# Editing a nanobody against a Rap1a immunity protein

The target, a Rap1a immunity protein domain-containing protein from Rhizobium: MRVAGLVLTCLAMMTTTASAARADGMTVADFLAESHVNPKFLAAIGGAADGVRTMNVYLEVTRKQQKSFCIPPDLGLVPEQTREIAERYLRTHPDDAAKPSGLYALVVIYAYADAFPCRQARHRSERP

The starting binder, a 112-residue nanobody: EVQLVESGGGLVQAGGSLRLSCVASGIIDDNSIRAWYRQPPGNERDWVATILSRSTSYADSVKGRFTVSRDNAKNTLYLQMNSLEPEDTATYYCWDLRNGIWGQGTLVTVSS

Here is the predicted structure of the unmutated complex.
Amino acid sequence: MRVAGLVLTCLAMMTTTASAARADGMTVADFLAESHVNPKFLAAIGGAADGVRTMNVYLEVTRKQQKSFCIPPDLGLVPEQTREIAERYLRTHPDDAAKPSGLYALVVIYAYADAFPCRQARHRSERP
Amino acid sequence: EVQLVESGGGLVQAGGSLRLSCVASGIIDDNSIRAWYRQPPGNERDWVATILSRSTSYADSVKGRFTVSRDNAKNTLYLQMNSLEPEDTATYYCWDLRNGIWGQGTLVTVSS
């Protein structure tokens, strides 16, 4: 009785499917980097800044909730400044830098919360 | 503790120029967000300019006439004001984000 063990050739199954399919995800860091050469990305950052600033006011005024960040009244920020604040934040937050680029507005919220902490009103000990 | 002291205000004719300074005492982060505001007599404090390490922004009313800059070695923020108009009459304040503090202000009066 002859037993031939046939061990052949499973070729060509792709080990790359998981990494290739998920590597098409641009990161937040890549999004910010692209905004230096593509004005649509910079405009998107500006739109996120406007949206999150508006939501921050809505939460306080309408929902009576604590603000996520405390930008001073009418402080003007251009989209390049919001990008600079976000890039500064990401230098110390590599996990947030690696997030999928679709979360760039969330990173703007985090960057604003880091840059503009809400401080409690202090008792004024003296007249100005 | 950080304190901010503005200087360089005064009386100037319309069309003239002034340079305001804001000296910070204490430790200031080179990357701090800093701004100029102004308060016209009897009015609310208005934003004028913002400076980060690499970028500046200006209120529409001062674009092209005012320039914000910093000298980190001297812990000093500047506001160069050119082509001054009577509507620029105000007390000018500097502001530092990290400390949440204001200077005492410097008065600029622009006469016609």

Numbering runs sequentially along each chain, without an antibody scheme. All structures and outcomes were computed, not measured.

The site on the target comprised a loop from P72 to V78, a helix bearing Q81, E84, I85 and R88, and a stretch from A115 to R119. Initially, the binder's framework Y37 and W47 met the loop, CDR2 met the loop and helix, and CDR1 lay against I85, R88 and F116. CDR3 reached P72, A115, F116 and R119. The starting design served as the first running best, and edits always refer to the binder.

## N31L and L97F

Predicted affinity fell far below the running best. In CDR1, leucine still rested on target R88 but lost asparagine's backbone hydrogen bond to it. In CDR3, F97 kept target F116 and traded A115 for P72 and L75. Binder W95 and Y37 lost their packing on those last two residues, suggesting that the ring displaced its neighbours.

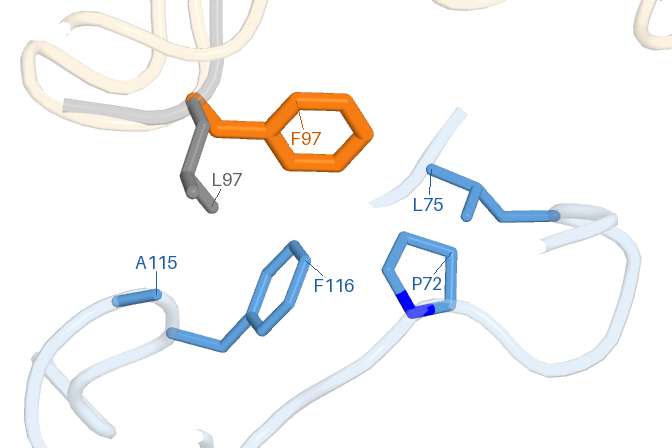
L97F near target P72, L75, A115 and F116, with the old side chain gray, the new one orange and target residues blue. Each close-up shows one of several predicted models, with close polar atoms joined by dashes; only those that persist from model to model count as bonds in the text.

## R54Y and W95F

Against the running best, this variant lost heavily on predicted affinity. It could not be placed reliably on the target. CDR2's R54 had formed a salt bridge with target E87, and CDR3's W95 had leaned on P72. Tyrosine lacks the charge and phenylalanine offers less surface, but their effects could not be separated.

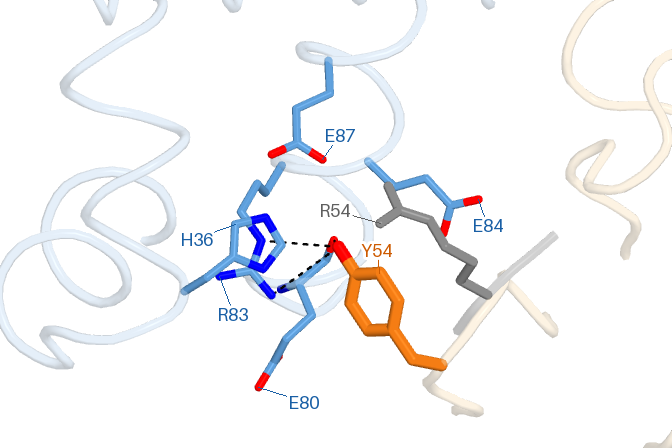
R54Y near target R83, E84 and E87.

## R54A and S57D

With these CDR2 edits, modelled binding went sharply down. No dependable pose emerged. Alanine could not pair with target E87, while aspartate replaced a serine that touched V78 and hydrogen-bonded to Q81 and the G76 backbone. A charge may be hard to accommodate in that polar but uncharged niche.

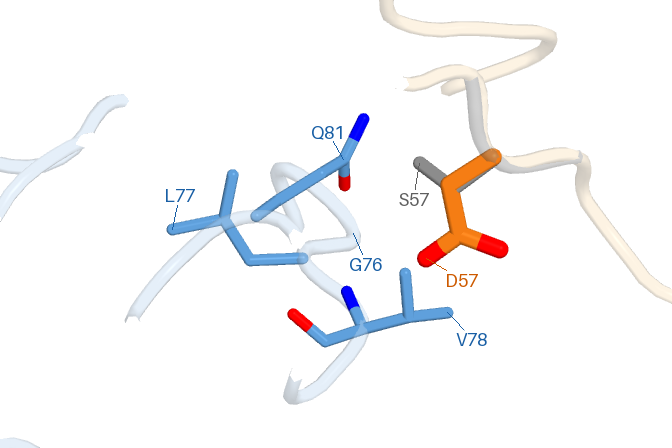
S57D overlaid on the earlier pose, near target G76, V78 and Q81.

## S57Y and L97G

When these edits were made, expected binding was much poorer. The variant's placement was uncertain. Glycine removed the side chain that had met target A115 and F116, and tyrosine may have been too large for serine's spot beside G76 and Q81.

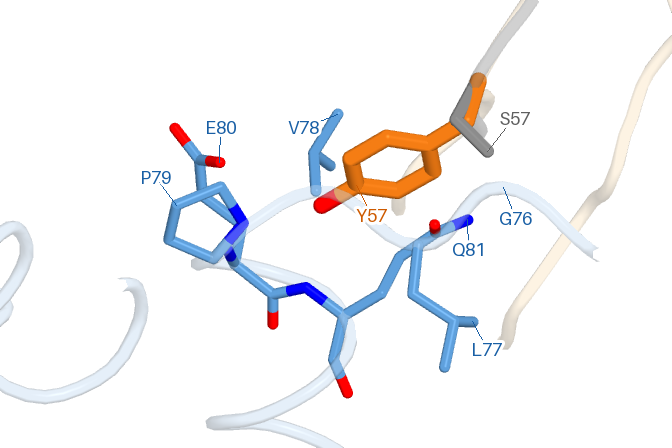
S57Y overlaid on the earlier pose, near target G76, V78 and Q81.

## L97G and R98D

Predicted affinity improved over the running best. G97 only grazed the target, but D98 kept the backbone hydrogen bond to target R119 and added a salt bridge with R88. An acid plausibly suited these two arginines better than another positive charge. Binder Y37 gained a hydrogen bond to the L75 backbone and W102 reached P72, although N31 stopped packing on R88. Both edits were carried forward.

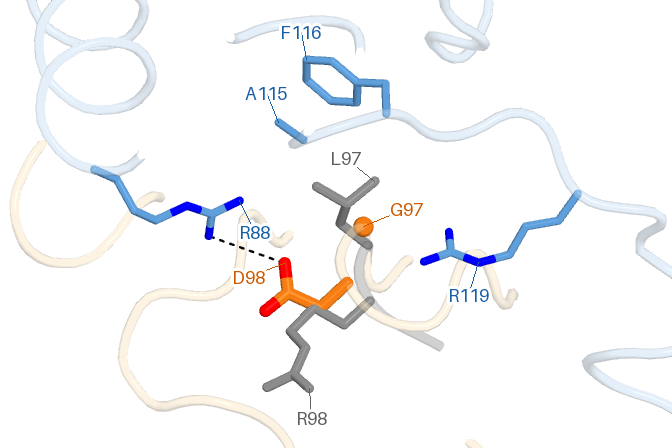
L97G and R98D near target R88, A115, F116 and R119.

## T50Q, I51H and S55L

This variant lost to the running best by a wide margin in predicted affinity. It had no trustworthy pose. Within CDR2, T50 had hydrogen-bonded to target G76 and Q81, and S55 to Q81 and E84, while I51 hardly participated. Longer side chains may have disrupted this network.

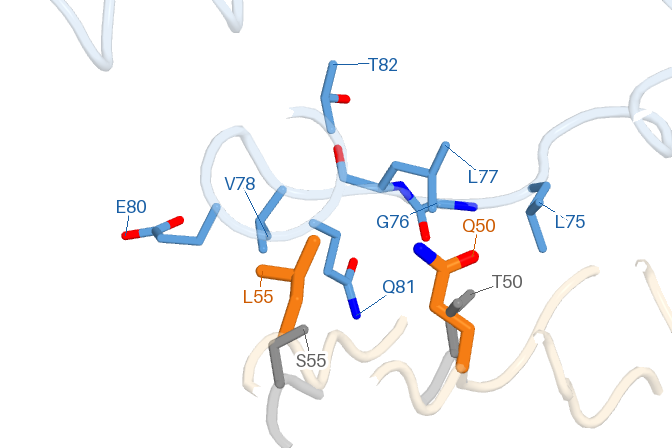
S55L and T50Q overlaid on the earlier pose, near target G76, E80 and Q81.

## S53I and G100Y

Modelled binding went down relative to the running best. Isoleucine kept the backbone hydrogen bond to target E84 but lacked serine's hydroxyl for the second one. In CDR3, Y100 made new contacts with target P72, R122 and E126. These apparently did not compensate, as binder D98 also lost its salt bridge and R54 approached the like-charged target R91.

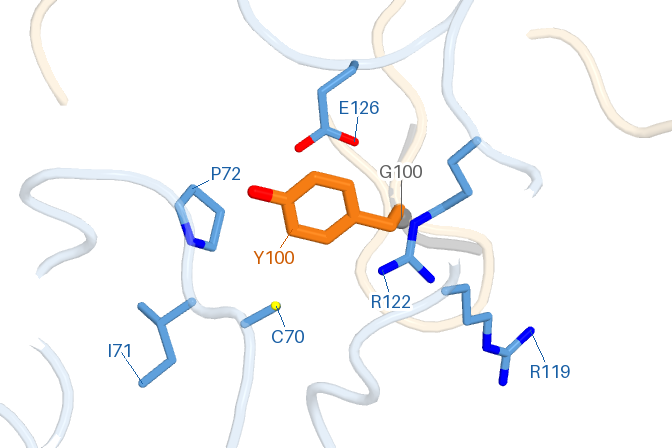
G100Y near target P72, R122 and E126.

## S32T and A35Y

With this pair, binding was predicted to be far poorer. No convincing complex was found. Binder S32 and A35, both in CDR1, had only brushed target R88 and L75, respectively. Light contact need not mean spare room, and the tyrosine may have crowded the interface.

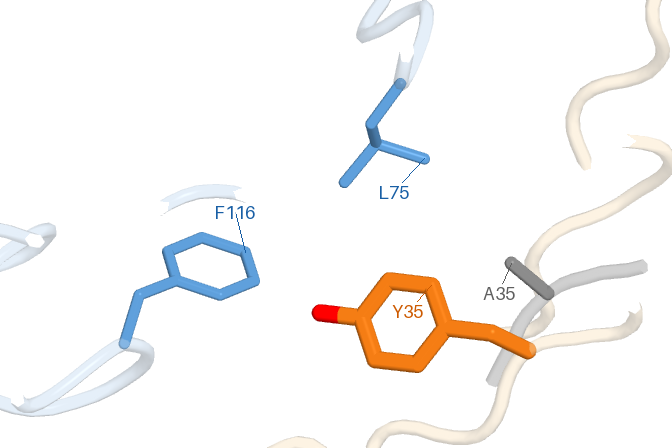
A35Y near target L75 and F116.

## N31E and N99S

Computed affinity rose above the running best. E31 kept the backbone hydrogen bond to target R88, packed against that residue and formed a salt bridge with R91. Position 99 in CDR3 went from grazing R119 to having no stable contact. Glutamate's reach and charge offer the likelier explanation, though the edits were not tested apart. Both were kept.

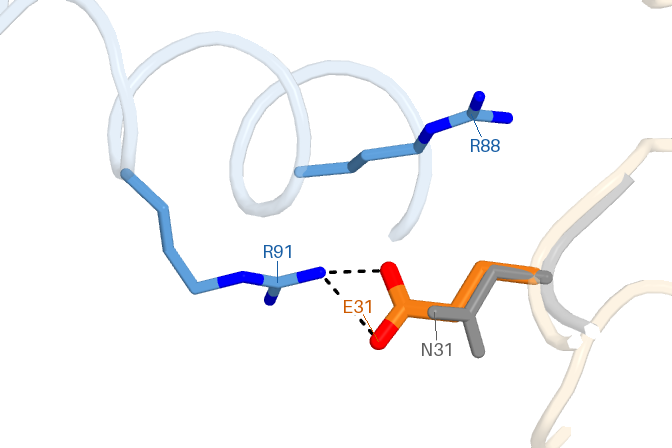
N31E near target R88 and R91.

## T50W and L52N

Against the running best, the variant lost badly on predicted affinity. Its pose was unresolved. Tryptophan put a large ring where threonine had fitted against target L75, G76 and Q81. Asparagine shortened and polarized a side chain that had covered Q81, E84 and I85. Either could have spoiled the CDR2 fit.

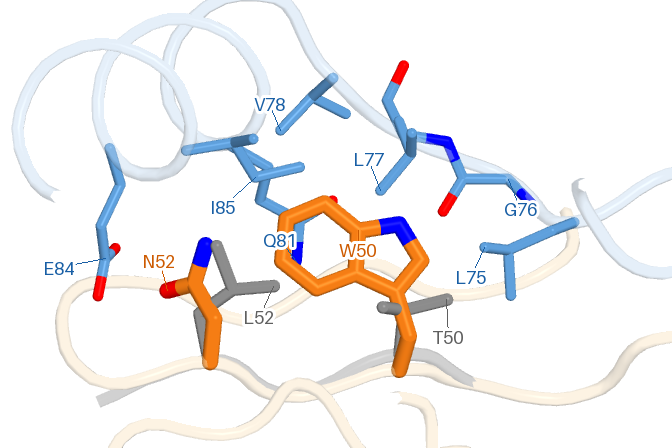
T50W and L52N overlaid on the earlier pose, near target L75, Q81 and I85.

## I33F and T50P

Modelled binding dropped steeply. Again, no reliable pose was obtained. CDR1's I33 had nestled against target I85 and F116, where phenylalanine may be too bulky. Proline at 50 removed both a hydroxyl and a backbone NH from a residue that had hydrogen-bonded to G76 and Q81.

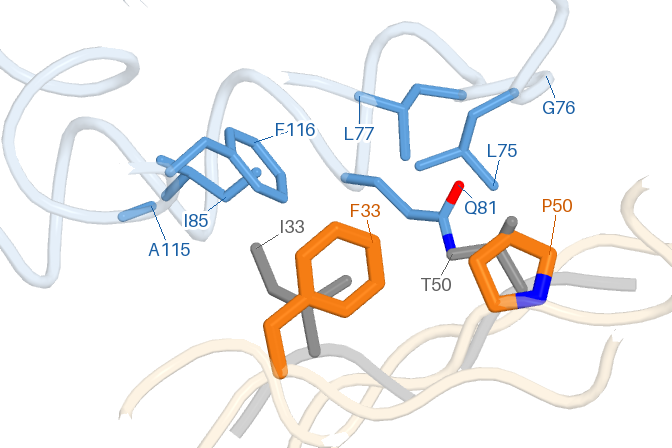
I33F and T50P near target G76, Q81, I85 and F116.

## S53T and G97M

Once these edits were made, expected binding was much weaker. T53 preserved both hydrogen bonds to target E84. Unlike glycine, M97 packed against A115 and F116, and its backbone bonded to R119. The contacts do not explain the decline.

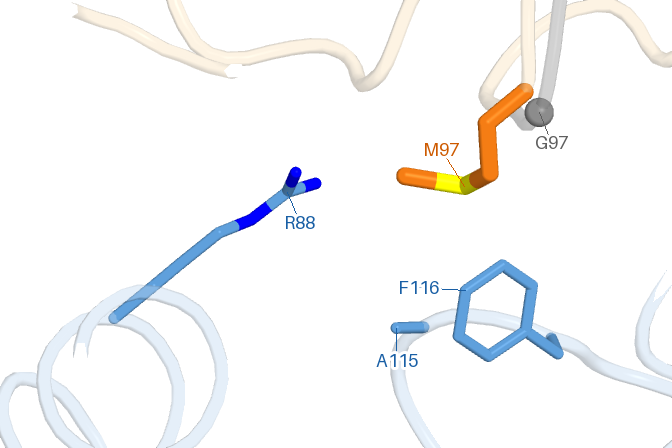
G97M near target R88, A115 and F116.

## G97L and D98R

Predicted affinity diminished versus the running best. These edits restored the starting residues. R98 made a backbone hydrogen bond to target R119 but could not replace aspartate's salt bridge with R88. L97 regained F116, while binder W95 lost it and Y37 lost its packing on L75.

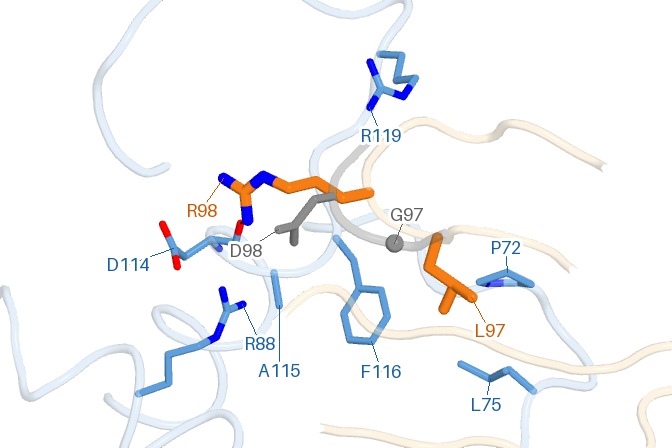
D98R and G97L near target L75, R88, F116 and R119.

## E31G and I51Y

The variant lost to the running best on predicted affinity. G31 retained the backbone bond to target R88 but gave up the packing there and the salt bridge with R91. Y51 made no lasting contact, where isoleucine had skimmed Q81. The missing glutamate seems the likelier cause.

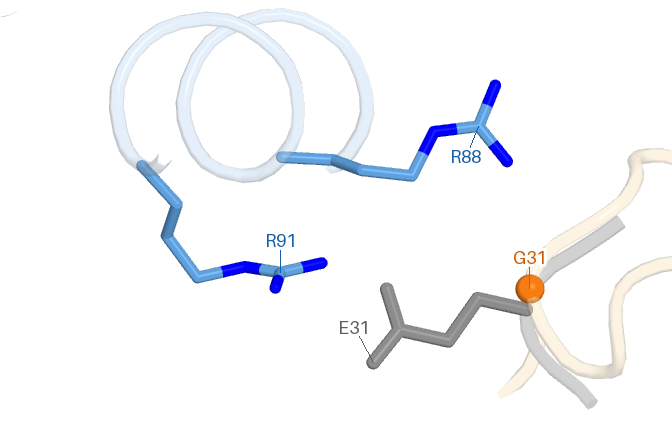
E31G near target R88 and R91.

## G97L and G100S

Computed binding went down versus the running best. Neither residue at 100 held a steady contact. L97 again took up target F116 as binder W95 lost it, this time with D98 still present. Glycine at 97 may therefore help by leaving room for the tryptophan.

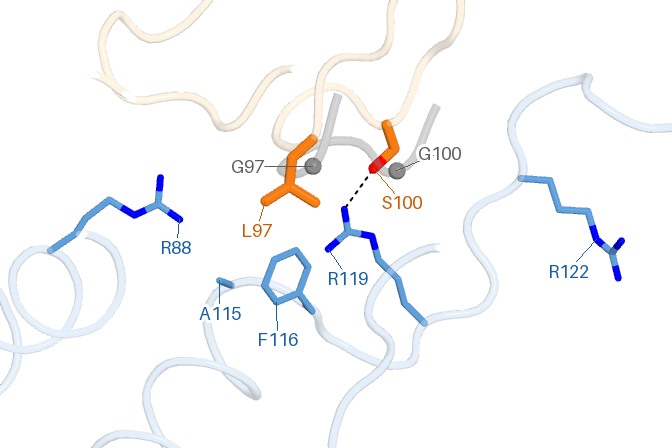
G97L and G100S near target A115, F116 and R119.

## S55G and G100R

With these edits, binding was expected to be far poorer. G55 made a backbone hydrogen bond to target Q81 but lost serine's packing there and both bonds to E84. R100 gained contact with P117, yet brought positive charge toward an arginine-rich region, which may have added to the cost.

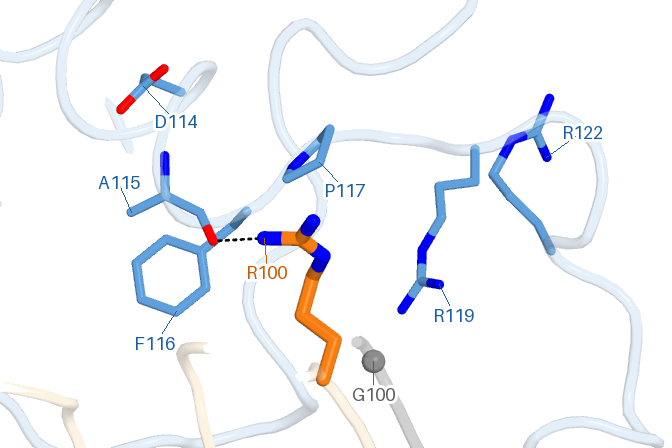
G100R near target P117, R119 and R122.

## I51T, R54L and S99T

Predicted affinity stayed about level with the running best, which was retained. L54 kept its packing and backbone bond with target E84 but lost the E87 salt bridge, suggesting that this pairing was dispensable. T51 and T99 contributed little direct contact. Binder D98 gained a salt bridge with R119, while S53 lost a bond to E84.

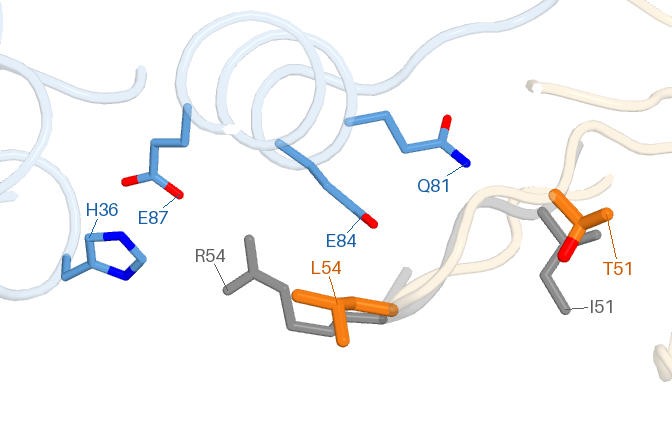
R54L and I51T near target Q81, E84 and E87.

## I33V, L52I and S55I

Against the running best, this variant won on predicted affinity. V33 kept target I85 and F116, and I52 added R88 to leucine's contacts. I55 gave up serine's bonds to E84 but lay across E80, Q81 and E84, with a backbone bond to Q81. Branched hydrocarbons plausibly suited the nonpolar stems of these helix side chains.

The pose also shifted. Binder E31 gained a salt bridge with R88 and D98 one with R119, while S53 lost its E84 bonds and T50 its L75 packing. All three edits were carried forward, with no way to divide the credit.

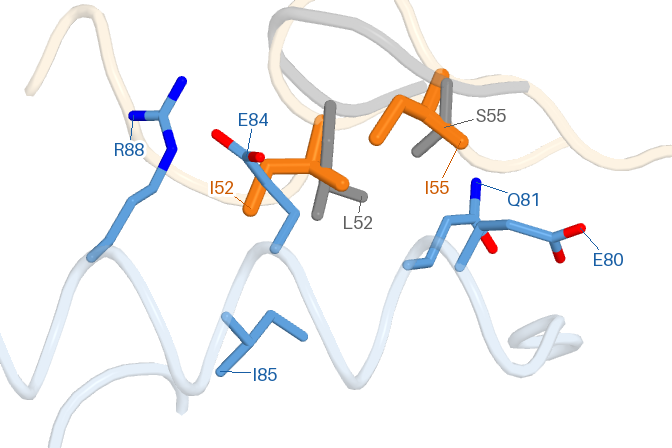
L52I and S55I near target E80, Q81, E84, I85 and R88.

## E31S, I55M and T56N

Modelled binding fell relative to the running best. S31 still touched target R88 but could not form the salt bridge, and binder I52 lost its contact with that arginine. M55 reproduced isoleucine's contacts, and position 56 remained peripheral. Losing the acid is a plausible cause.

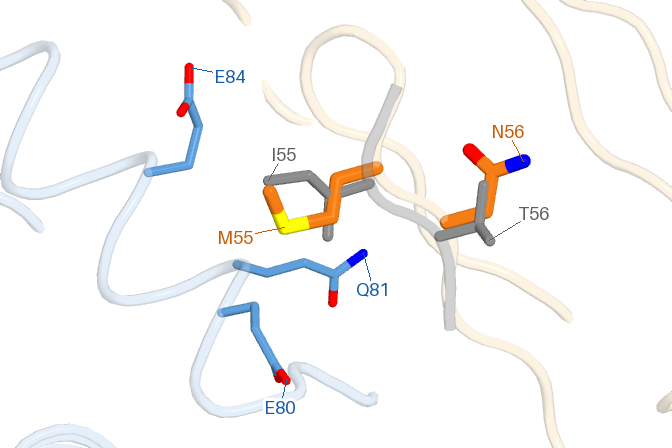
I55M and T56N near target E80, Q81 and E84.

## The final design

The best design overall carried N31E, I33V, L52I, S55I, L97G, R98D and N99S. It was predicted to bind far better than the start, with a confidently modelled interface.

Its sequence: EVQLVESGGGLVQAGGSLRLSCVASGIIDDESVRAWYRQPPGNERDWVATIISRITSYADSVKGRFTVSRDNAKNTLYLQMNSLEPEDTATYYCWDGDSGIWGQGTLVTVSS

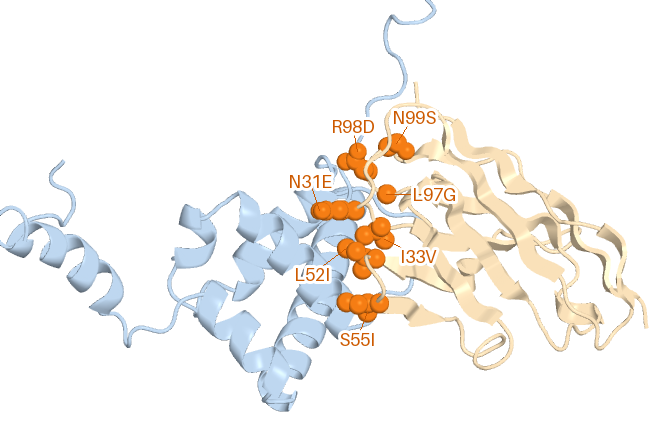
The final complex, with the target pale blue, the binder pale orange and side chains that differ from the start as orange spheres.

## What the target wants

The predictions favor acids at binder positions 31 and 98, facing target R88 and R119. They also favor compact, branched hydrocarbons: valine at 33 against I85 and F116, and isoleucines at 52 and 55 along the helix.

The target's P72–V78 loop was held by the binder's aromatic Y37, W47, W95 and W102, and by the small, hydroxyl-bearing T50 and S57, which bonded to G76 and Q81. Glycine at 97 appeared to leave W95 room to reach F116.

The predictions argue against replacing T50 or S57, adding bulk at 33, 35 or 97, and placing arginine at 98 or 100. Since every variant combined edits, these preferences remain inferences.